Minibinder mutations against a cork oak Bet v I/Major latex protein domain

The target is a Bet v I/Major latex protein domain-containing protein from Quercus suber, the cork oak, and the sequence used may be just one domain of it.

Target sequence: MRSMKGEVVLNILAEKAWEMYRDNEVISKINPEMLAQAEYIQGDGNPGSLRVFKLGPVVDAAISNYVKESTEKIEKVEMGQSVTYRVIGGDLRRMYDPYRVTFTFIPVEGKENEMCLAEWKAEFEPLTPENASTIEGKRCCSRIPQVV

Starting binder, 71 residues: MLERILALFYHALRKALMPLGPEGTLTSRNTYEDEDTGEVLEATINARFRRSADGRGLEIEPDVTARRYRR

Predicted starting complex, target first:
Amino acid sequence: MRSMKGEVVLNILAEKAWEMYRDNEVISKINPEMLAQAEYIQGDGNPGSLRVFKLGPVVDAAISNYVKESTEKIEKVEMGQSVTYRVIGGDLRRMYDPYRVTFTFIPVEGKENEMCLAEWKAEFEPLTPENASTIEGKRCCSRIPQVV
Amino acid sequence: MLERILALFYHALRKALMPLGPEGTLTSRNTYEDEDTGEVLEATINARFRRSADGRGLEIEPDVTARRYRR
């Protein structure tokens, strides 16, 4: 089993970020350059819903060309807080199964009116060993003293 | 493959950025762990993003610092 987690601070209230993340019309209308479209092909965002994401163009293709489209089954929703989904189709499904993600939007203490922390946690299993491999980068090795 | 793990980080990051407008800067902290081998990859992504000059896409200028170790 593999795991991934990440976070980024957003200059937007947690509740607003959560609402925008779930709203396909907002996604496709406000920021089409980062995400070309999102739609529910089944349901309306409640558990059991199927959601398709198609990522928008990126001028520097080295960053995101491997995953352009995914179909997600919504498994759990904690209103105003988090969404949990499993990838069931698209590019990620061809590389991993299961692939399950929880996105959470957390108010920043002392700045709840200005920003939030967007956090994601994923658990997944590669379909082949090549999909899970970590290759040592020379930058990683050169920056960290190697004490064995 | 380092490229495959970074692609997962970028995919999640792009989804988290949907609430932002077409321009900004960010710092994202990411961790990948292989529970079978104990291998860990930690990466900090510092990026500046904006709409491309022709208006047709997103320009992202990332600076990735990463380290790998085993638990």
């Amino acid at each position: 089993m593999r795991s991934m987690k990440g976070e980024v601070v957003l200059n937007i209230l947690a509740e607003k970020a959560w609402e925008m993340y779930r709203d396909n019309e907002v996604i496709s209308k406000i920021n089409p350059e980062m995400l070309a479209q999102a739609e529910y092909i089944q349901g309306d965002g409640n558990p059991g819903s199927l959601r398709v994401f198609k990522l928008g163009p990126v001028v520097d293709a080295a960053i995101s060309n491997y995953v352009k489209e995914s179909t997600e089954k919504i498994e759990k929703v904690e209103m105003g807080q988090s969404v949990t989904y499993r990838v069931i189709g698209g590019d990620l499904r061809r590389m991993y199964d299961p692939y399950r993600v929880t996105f959470t939007f957390i108010p920043v203490e002392g700045k709840e009116n200005e920003m939030c922390l967007a956090e994601w946690k994923a658990e997944f299993e590669p379909l082949t060993p090549e999909n899970a491999s970590t290759i040592e980068g020379k930058r990683c090795c050169s920056r960290i003293p190697q004490v064995v | 493959m380092l490229e495959r793990i970074l692609a997962l980080f970028y995919h999640a990051l792009r989804k988290a950025l949907m609430p932002l407008g077409p321009e900004g800067t960010l710092t994202s902290r990411n961790t990948y762990e292989d529970e079978d081998t104990g291998e860990v990859l930690e990466a900090t992504i510092n990026a500046r993003f904006r709409r491309s000059a022709d208006g047709r896409g997103l320009e992202i200028e990332p600076d990735v610092t990463a380290r790998r170790y085993r638990r």

The site has a largely nonpolar surface, including target Phe53, Phe103 and Trp120, that receives the binder's helix. Beside it, the target's N-terminal strand pairs with the binder's first strand, and the loop around target Pro57 meets the third. All structures and binding outcomes here are predictions, with no experimental measurement behind them. Each round mutates the best binder so far, called the reference.

Round 1. L8E changes a helix leucine that rests against target Met4, Tyr96, Tyr99 and Phe124. Swapped into the reference, it boosts predicted binding. The binder repositions, and Glu8 stays against Met4 and Tyr99 while adding a hydrogen bond to Tyr99. Glutamate probably suits this spot because its methylenes retain some packing while its carboxylate can accept a bond from the tyrosine hydroxyl. L8E is carried forward.

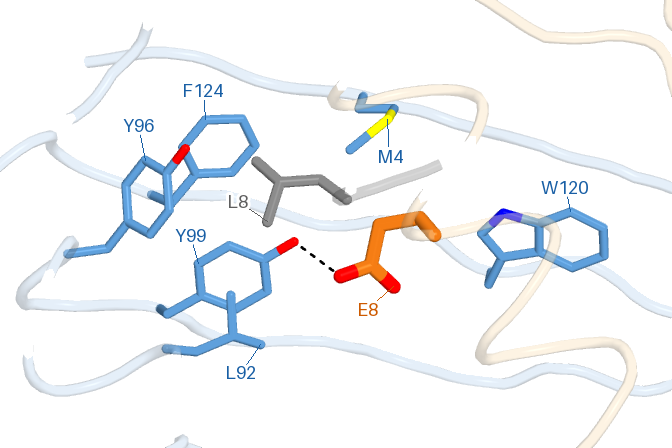
L8E with target Met4, Tyr96, Tyr99 and Phe124; in the close-ups the old side chain is gray, the new one orange and target residues blue. Here and below, any dashes link polar atoms that lie close in one sampled model; a bond that most other predictions lack is treated as absent in the text.

Round 2. S28E+L58F alters Ser28, which hydrogen-bonds to the backbone of target Glu7, and Leu58, which contacts target Leu35 and pairs its backbone with Pro57 and Val59. The combination is predicted to be very unfavorable for binding. No reliable complex emerges. A carboxylate near target Glu7 or a bulky ring against the loop could be responsible, but the two cannot be separated.

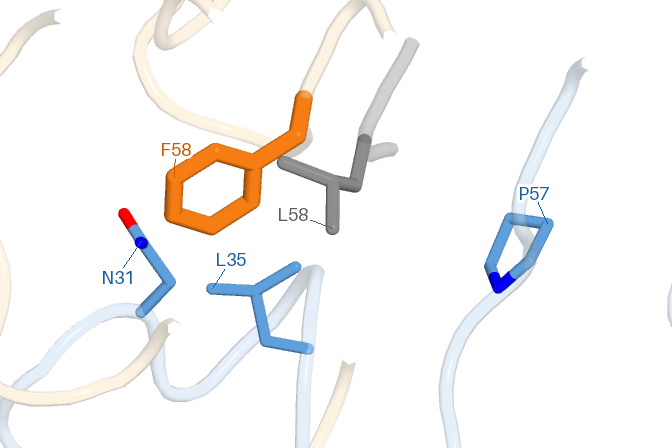
L58F near target Asn31, Leu35 and Pro57, with the variant overlaid on the earlier pose.

Round 3. M18H+L58I replaces helix residue Met18, which lies against target Met20 and Ile30, along with Leu58 at the target loop. In the calculation, this binder outperforms the reference. His18 contacts target Ile27 and Ile30, while Ile58 preserves the leucine's packing and backbone bonds. Binder Pro19 also reaches target Ile12. The helix end may be better seated, though neither mutation can be credited alone. Both are carried forward.

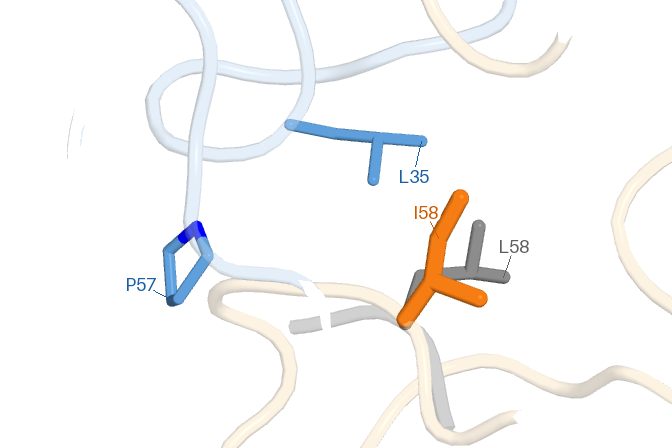
L58I beside target Leu35 and Pro57.

Round 4. I5W enlarges a helix residue that only grazes target Met4. The variant is expected to lose much of its affinity. Trp5 does lie against Met4, but the binder moves, separating its Arg4 from target Phe124, Tyr10 from Val58 and Lys15 from Leu55. The indole seems to fit only at the expense of packing along the rest of the helix.

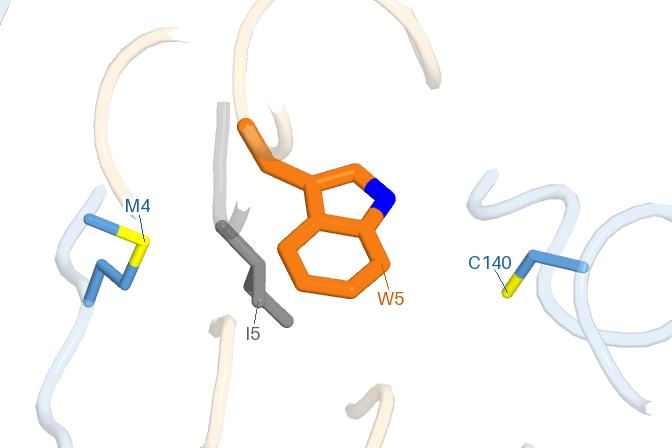
I5W with target Met4 and Cys140.

Round 5. P19L changes a proline near the end of the helix that sits among target Leu10, Ile12 and Met20. Introduced into the reference, it impairs modelled binding. Leu19 keeps those neighbors and adds target Tyr21 and Phe105, but binder His11, Ala12 and Ala16 lose touch with target Leu55, Phe103 and Tyr21, respectively. In this background, the longer side chain may ease the middle of the helix away from its partners.

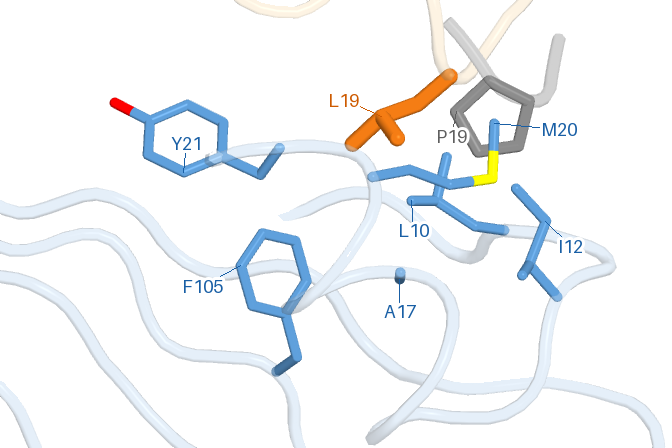
P19L among target Leu10, Ile12, Met20, Tyr21 and Phe105.

Round 6. R29E reverses the charge of a first-strand residue that lies against target Glu7 and pairs with its backbone. R29E is computed to be strongly unfavorable, and the binder has no dependable placement. Glutamate could make the same backbone bond in principle, so the likelier problem is repulsion between its carboxylate and that of target Glu7.

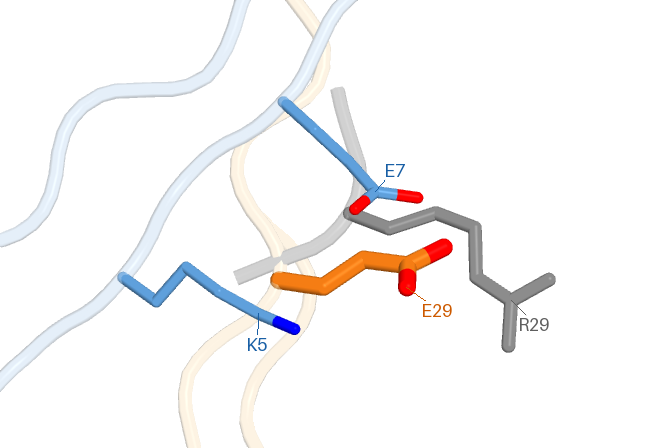
R29E near target Lys5 and Glu7, with the variant overlaid on the earlier pose.

Round 7. G57E adds a side chain in the loop before the third strand, where the glycine just brushes target Leu35 and Pro57. On assessment, the binder is predicted to fall far short of the reference. Glu57 only skims target Glu33, and the rearranged complex loses the contacts of binder Arg4 with target Phe124 and Tyr10 with Val58. The turn may need glycine's backbone freedom, and the nearby target acid is probably unwelcoming.

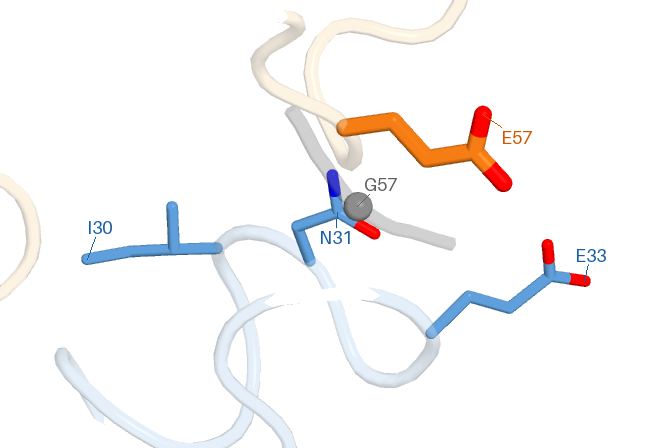
G57E near target Ile30, Asn31 and Glu33, with the old binder overlaid on the new pose.

Round 8. L2K+K15R+S28V changes Leu2, which contacts target Ile144; Ser28, bonded to the backbone of target Glu7; and Lys15. That lysine lies along target Phe53 and Leu55, forming a salt bridge with Glu72 and a hydrogen bond with Tyr85. The variant's predicted affinity drops sharply, and no credible binding mode is found. Arginine may be too broad for the lysine's niche, but losing the serine hydroxyl or the nonpolar leucine could matter as much.

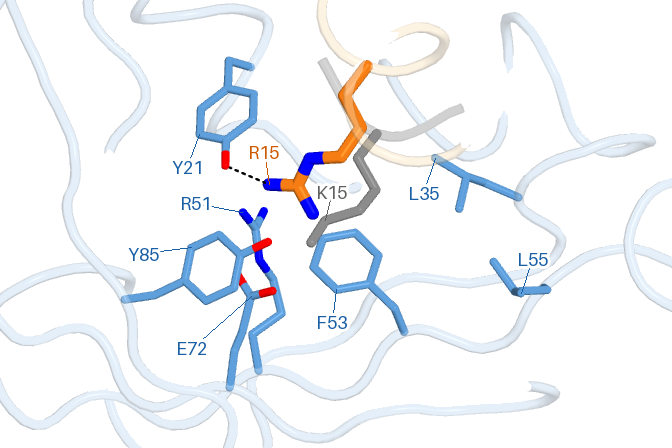
K15R with target Phe53, Leu55, Glu72 and Tyr85.

Round 9. L6F+R14K+D34N involves Leu6, against target Ile63; Arg14, which contacts target Leu35, Leu55 and Val58 and bonds to the Gly56 backbone; and Asp34, salt-bridged to target Arg2. Placed in the reference, the set severely impairs predicted binding. In a displaced complex, Phe6 meets target Ile144, Lys14 meets Met34, and Asn34 holds Arg2 by a hydrogen bond without the charge pairing. Losing the arginine's grip on the loop and the salt bridge may both contribute, although neither is isolated.

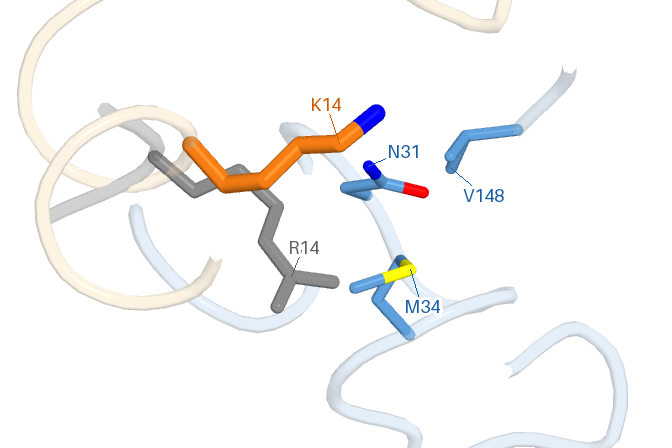
R14K near target Asn31, Met34 and Val148, with the old binder overlaid on the new pose.

Round 10. D36A removes a charge from the loop after the first strand, where Asp36 sits close to the similarly charged target Glu125. The mutation is predicted to be unfavorable. Ala36 hardly reaches target Met1, and binder Lys15 loses its contact with target Leu55. Relieving the apparent repulsion does not pay, perhaps because the aspartate also attracts target Arg2, with which it forms a salt bridge in the starting complex.

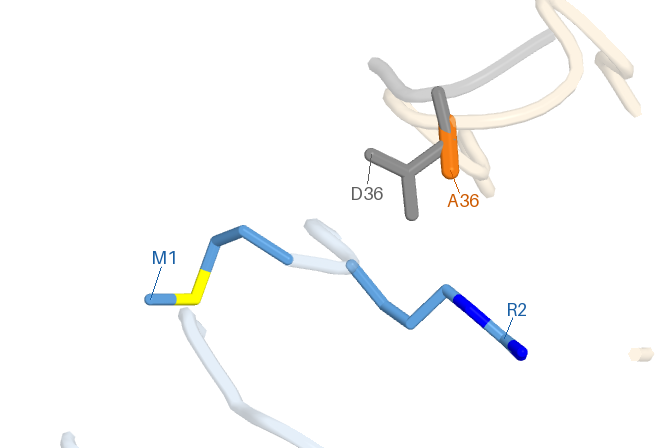
D36A beside target Met1 and Arg2.

Round 11. E3K+K15L+R67G replaces Glu3, which contacts target Ile63 and Cys140; Lys15, the partner of target Glu72 and Tyr85; and Arg67, which has no persistent partner on the target. As modelled, this binder underperforms the reference by a wide margin. It docks differently, with Lys3 against target Tyr66, Leu15 against Tyr21 and Ile27, and Gly67 still unengaged. Leucine cannot supply the lysine's polar bonds, a plausible cause that the other mutations leave unproven.

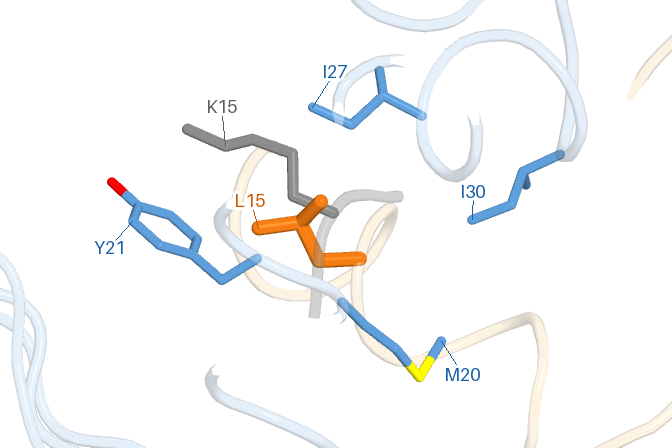
K15L near target Met20, Tyr21, Ile27 and Ile30, with the old binder overlaid on the new pose.

Round 12. I58G strips the side chain that contacts target Leu35, at the position whose backbone pairs with Pro57 and Val59. The variant loses computed affinity. Gly58 makes only a glancing approach to target Val58, and the backbone pairing disappears. Although those bonds use no side-chain atoms, a branched aliphatic residue probably helps hold the strand in shape to make them.

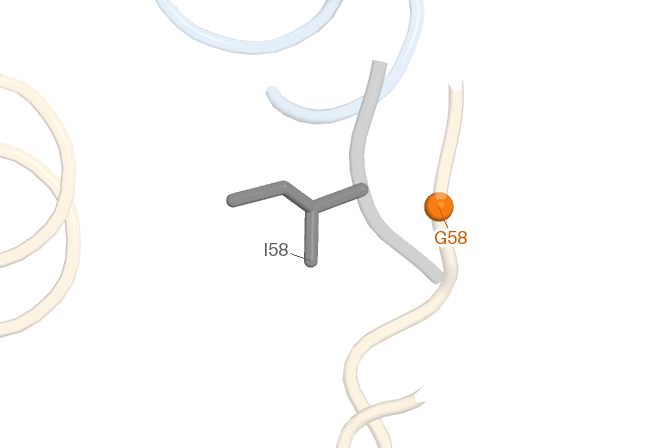
I58G with the old binder overlaid on the new pose and no target residue near enough to draw.

Round 13. Y10M+T31R+Y32V alters Tyr10, against target Val58; Thr31, backbone-paired with target Lys5; and Tyr32, which hydrogen-bonds to target Arg2 and covers Met4 and Phe124. Swapped into the reference, these mutations greatly weaken predicted binding. The complex is too uncertain to read contacts from. Removing the aromatic rings and putting arginine near target Lys5 are both possible liabilities.

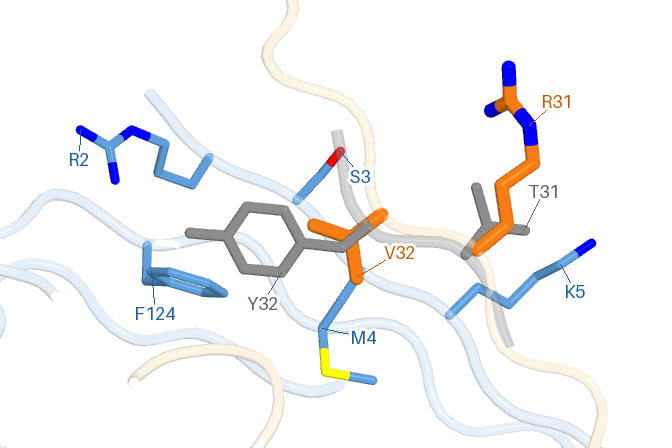
Y32V and T31R with target Arg2, Met4, Lys5 and Phe124, the variant overlaid on the earlier pose.

Round 14. A12N+P19L+I58L changes Ala12, against target Phe103 and Trp120; Pro19, among target Leu10, Ile12 and Met20; and Ile58, at the target loop. The combination is predicted to be favorable. Asn12 keeps Phe103, Leu19 adds Ala17 to the proline's partners, and Leu58 retains the backbone pairing. Binder Arg14 and His18 gain hydrogen bonds to the backbones of target Val67 and Met20, respectively, but these also appear with P19L alone and so do not explain the improvement. The leucine's effect seems to depend on its companions, since Phe103 now stays in contact, unlike in round 5. All three mutations are carried forward.

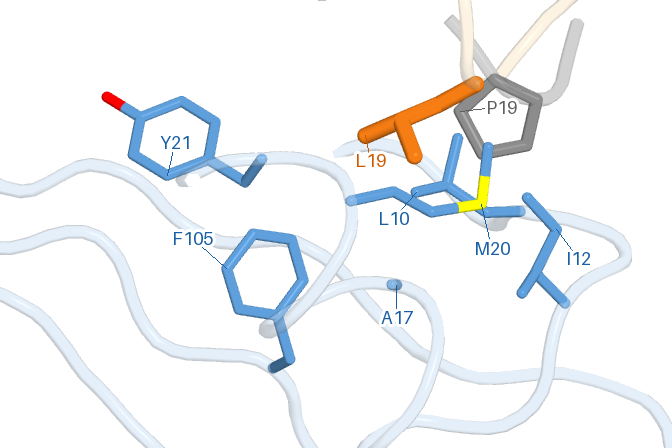
P19L among target Leu10, Ile12, Ala17 and Met20.

Round 15. M1H replaces the binder's first residue, which has only marginal contact with target Thr134. When assessed, the binder is predicted to do far worse than the reference. His1 lightly brushes target Arg2 and Ala132, and the helix resettles, taking binder Glu3 off target Ile63 and Arg4 off Met4 and Phe124. The slight contacts at position 1 do not explain so large an effect.

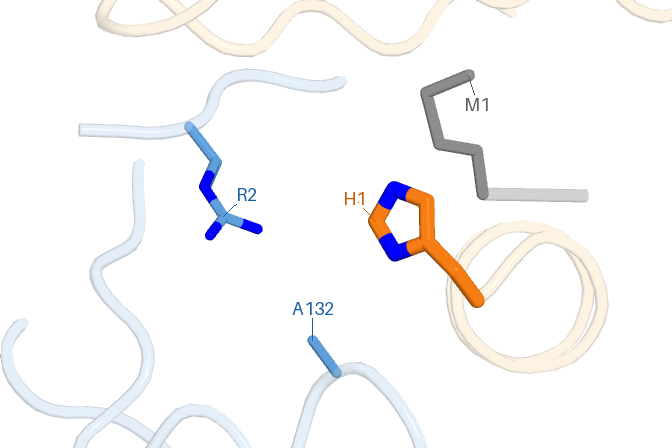
M1H near target Arg2 and Ala132, with the old binder overlaid on the new pose.

Round 16. P62F puts an aromatic ring in the third strand, where the proline sits at the fringe of target Ile144, Pro145 and Gln146. The variant's expected affinity falls steeply. Phe62 finds only a faint contact with target Ser142, while the binder moves and its Arg4 leaves target Met4 and Tyr96. The ring gains little packing, and the proline's rigidity may have helped shape the strand.

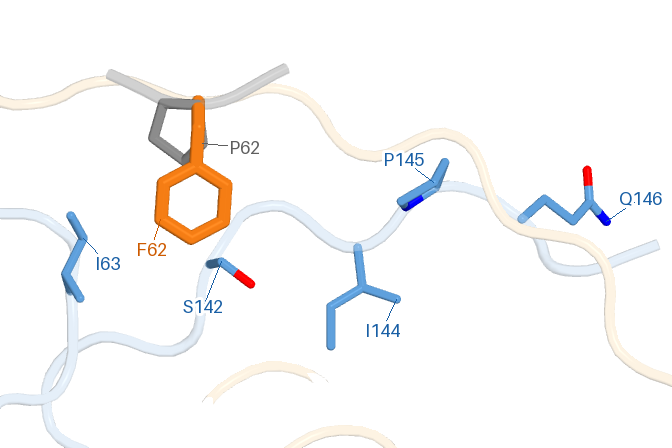
P62F with target Ile63, Ser142, Ile144 and Pro145.

Round 17. A7N changes a helix alanine that is scarcely in contact with target Ile63. Added to the reference, it impairs predicted binding. Asn7 lies against Ile63 and hydrogen-bonds to the backbone of target Asn65, but binder Ile5 loses its packing with target Met4, and Glu8 with Tyr99. The new bond apparently fails to offset those losses, and asparagine is also a poorer helix former.

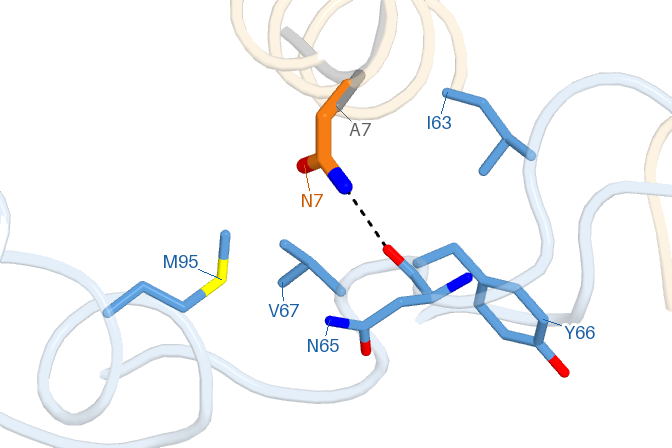
A7N with target Ile63, Asn65, Tyr66 and Val67.

Round 18. L58E puts a charge where the leucine's backbone pairs with target Pro57 and Val59. It is computed to be highly unfavorable. Glu58 keeps no lasting contact with the target, and in the altered arrangement binder Glu3 and Arg4 lose packing too. Like glycine, glutamate gives up the backbone pairing, suggesting that this nonpolar loop is best met by an aliphatic side chain.

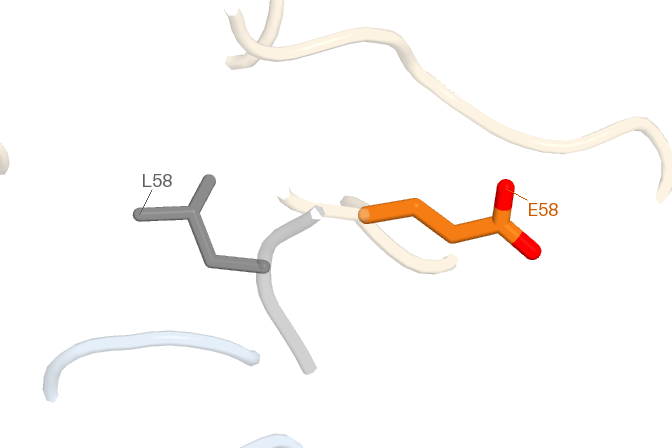
L58E with the old binder overlaid on the new pose and no target residue near enough to draw.

The best binder overall comes from round 14. It carries L8E+A12N+M18H+P19L, with position 58 back to leucine. Its predicted binding is far better than that of the starting design, and its interface is modelled with confidence.

Final binder: MLERILAEFYHNLRKALHLLGPEGTLTSRNTYEDEDTGEVLEATINARFRRSADGRGLEIEPDVTARRYRR

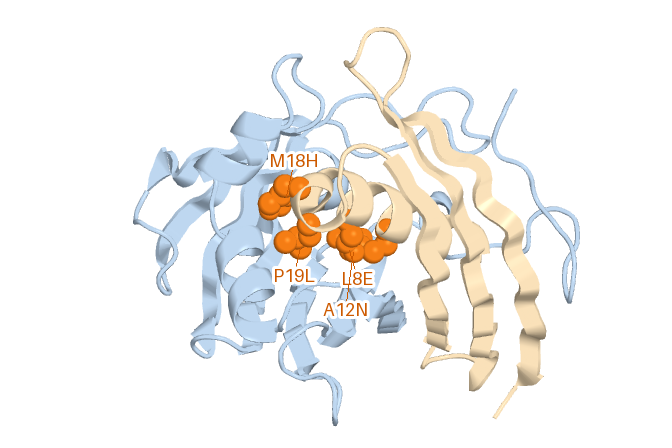
The final complex, with the target pale blue, the binder pale orange and side chains that differ from the start shown as orange spheres.

The predictions favor a helix that combines nonpolar packing with well-placed polar groups. Glutamate at binder position 8, bonded to target Tyr99, is the only improvement traced to a single mutation. Binder Lys15 reaches target Glu72 and Tyr85, Arg14 grips the backbone at Gly56 and Val67, and Tyr10 covers Val58 and Ile63; these are worth keeping, although they are varied only in combinations. His18 and Leu19 fill the nonpolar patch around target Met20, with Leu19 favored only alongside A12N+I58L.

The strands carry the rest of the modelled interface. The first pairs with the target's N-terminal strand and matches its charges, with binder Arg29 facing target Glu7 and Asp34 and Asp36 facing Arg2, while Tyr32 covers Met4 and Phe124. The third favors leucine or isoleucine at position 58 to sustain pairing with target Pro57 and Val59.

The predictions argue against glutamate at binder positions 29, 57 and 58, glycine at 58 and alanine at 36. They also favor leaving Met1, Ile5, Ala7 and Pro62 as they are: light contact does not mean spare room, and the replacements tried there all cost packing elsewhere along the helix.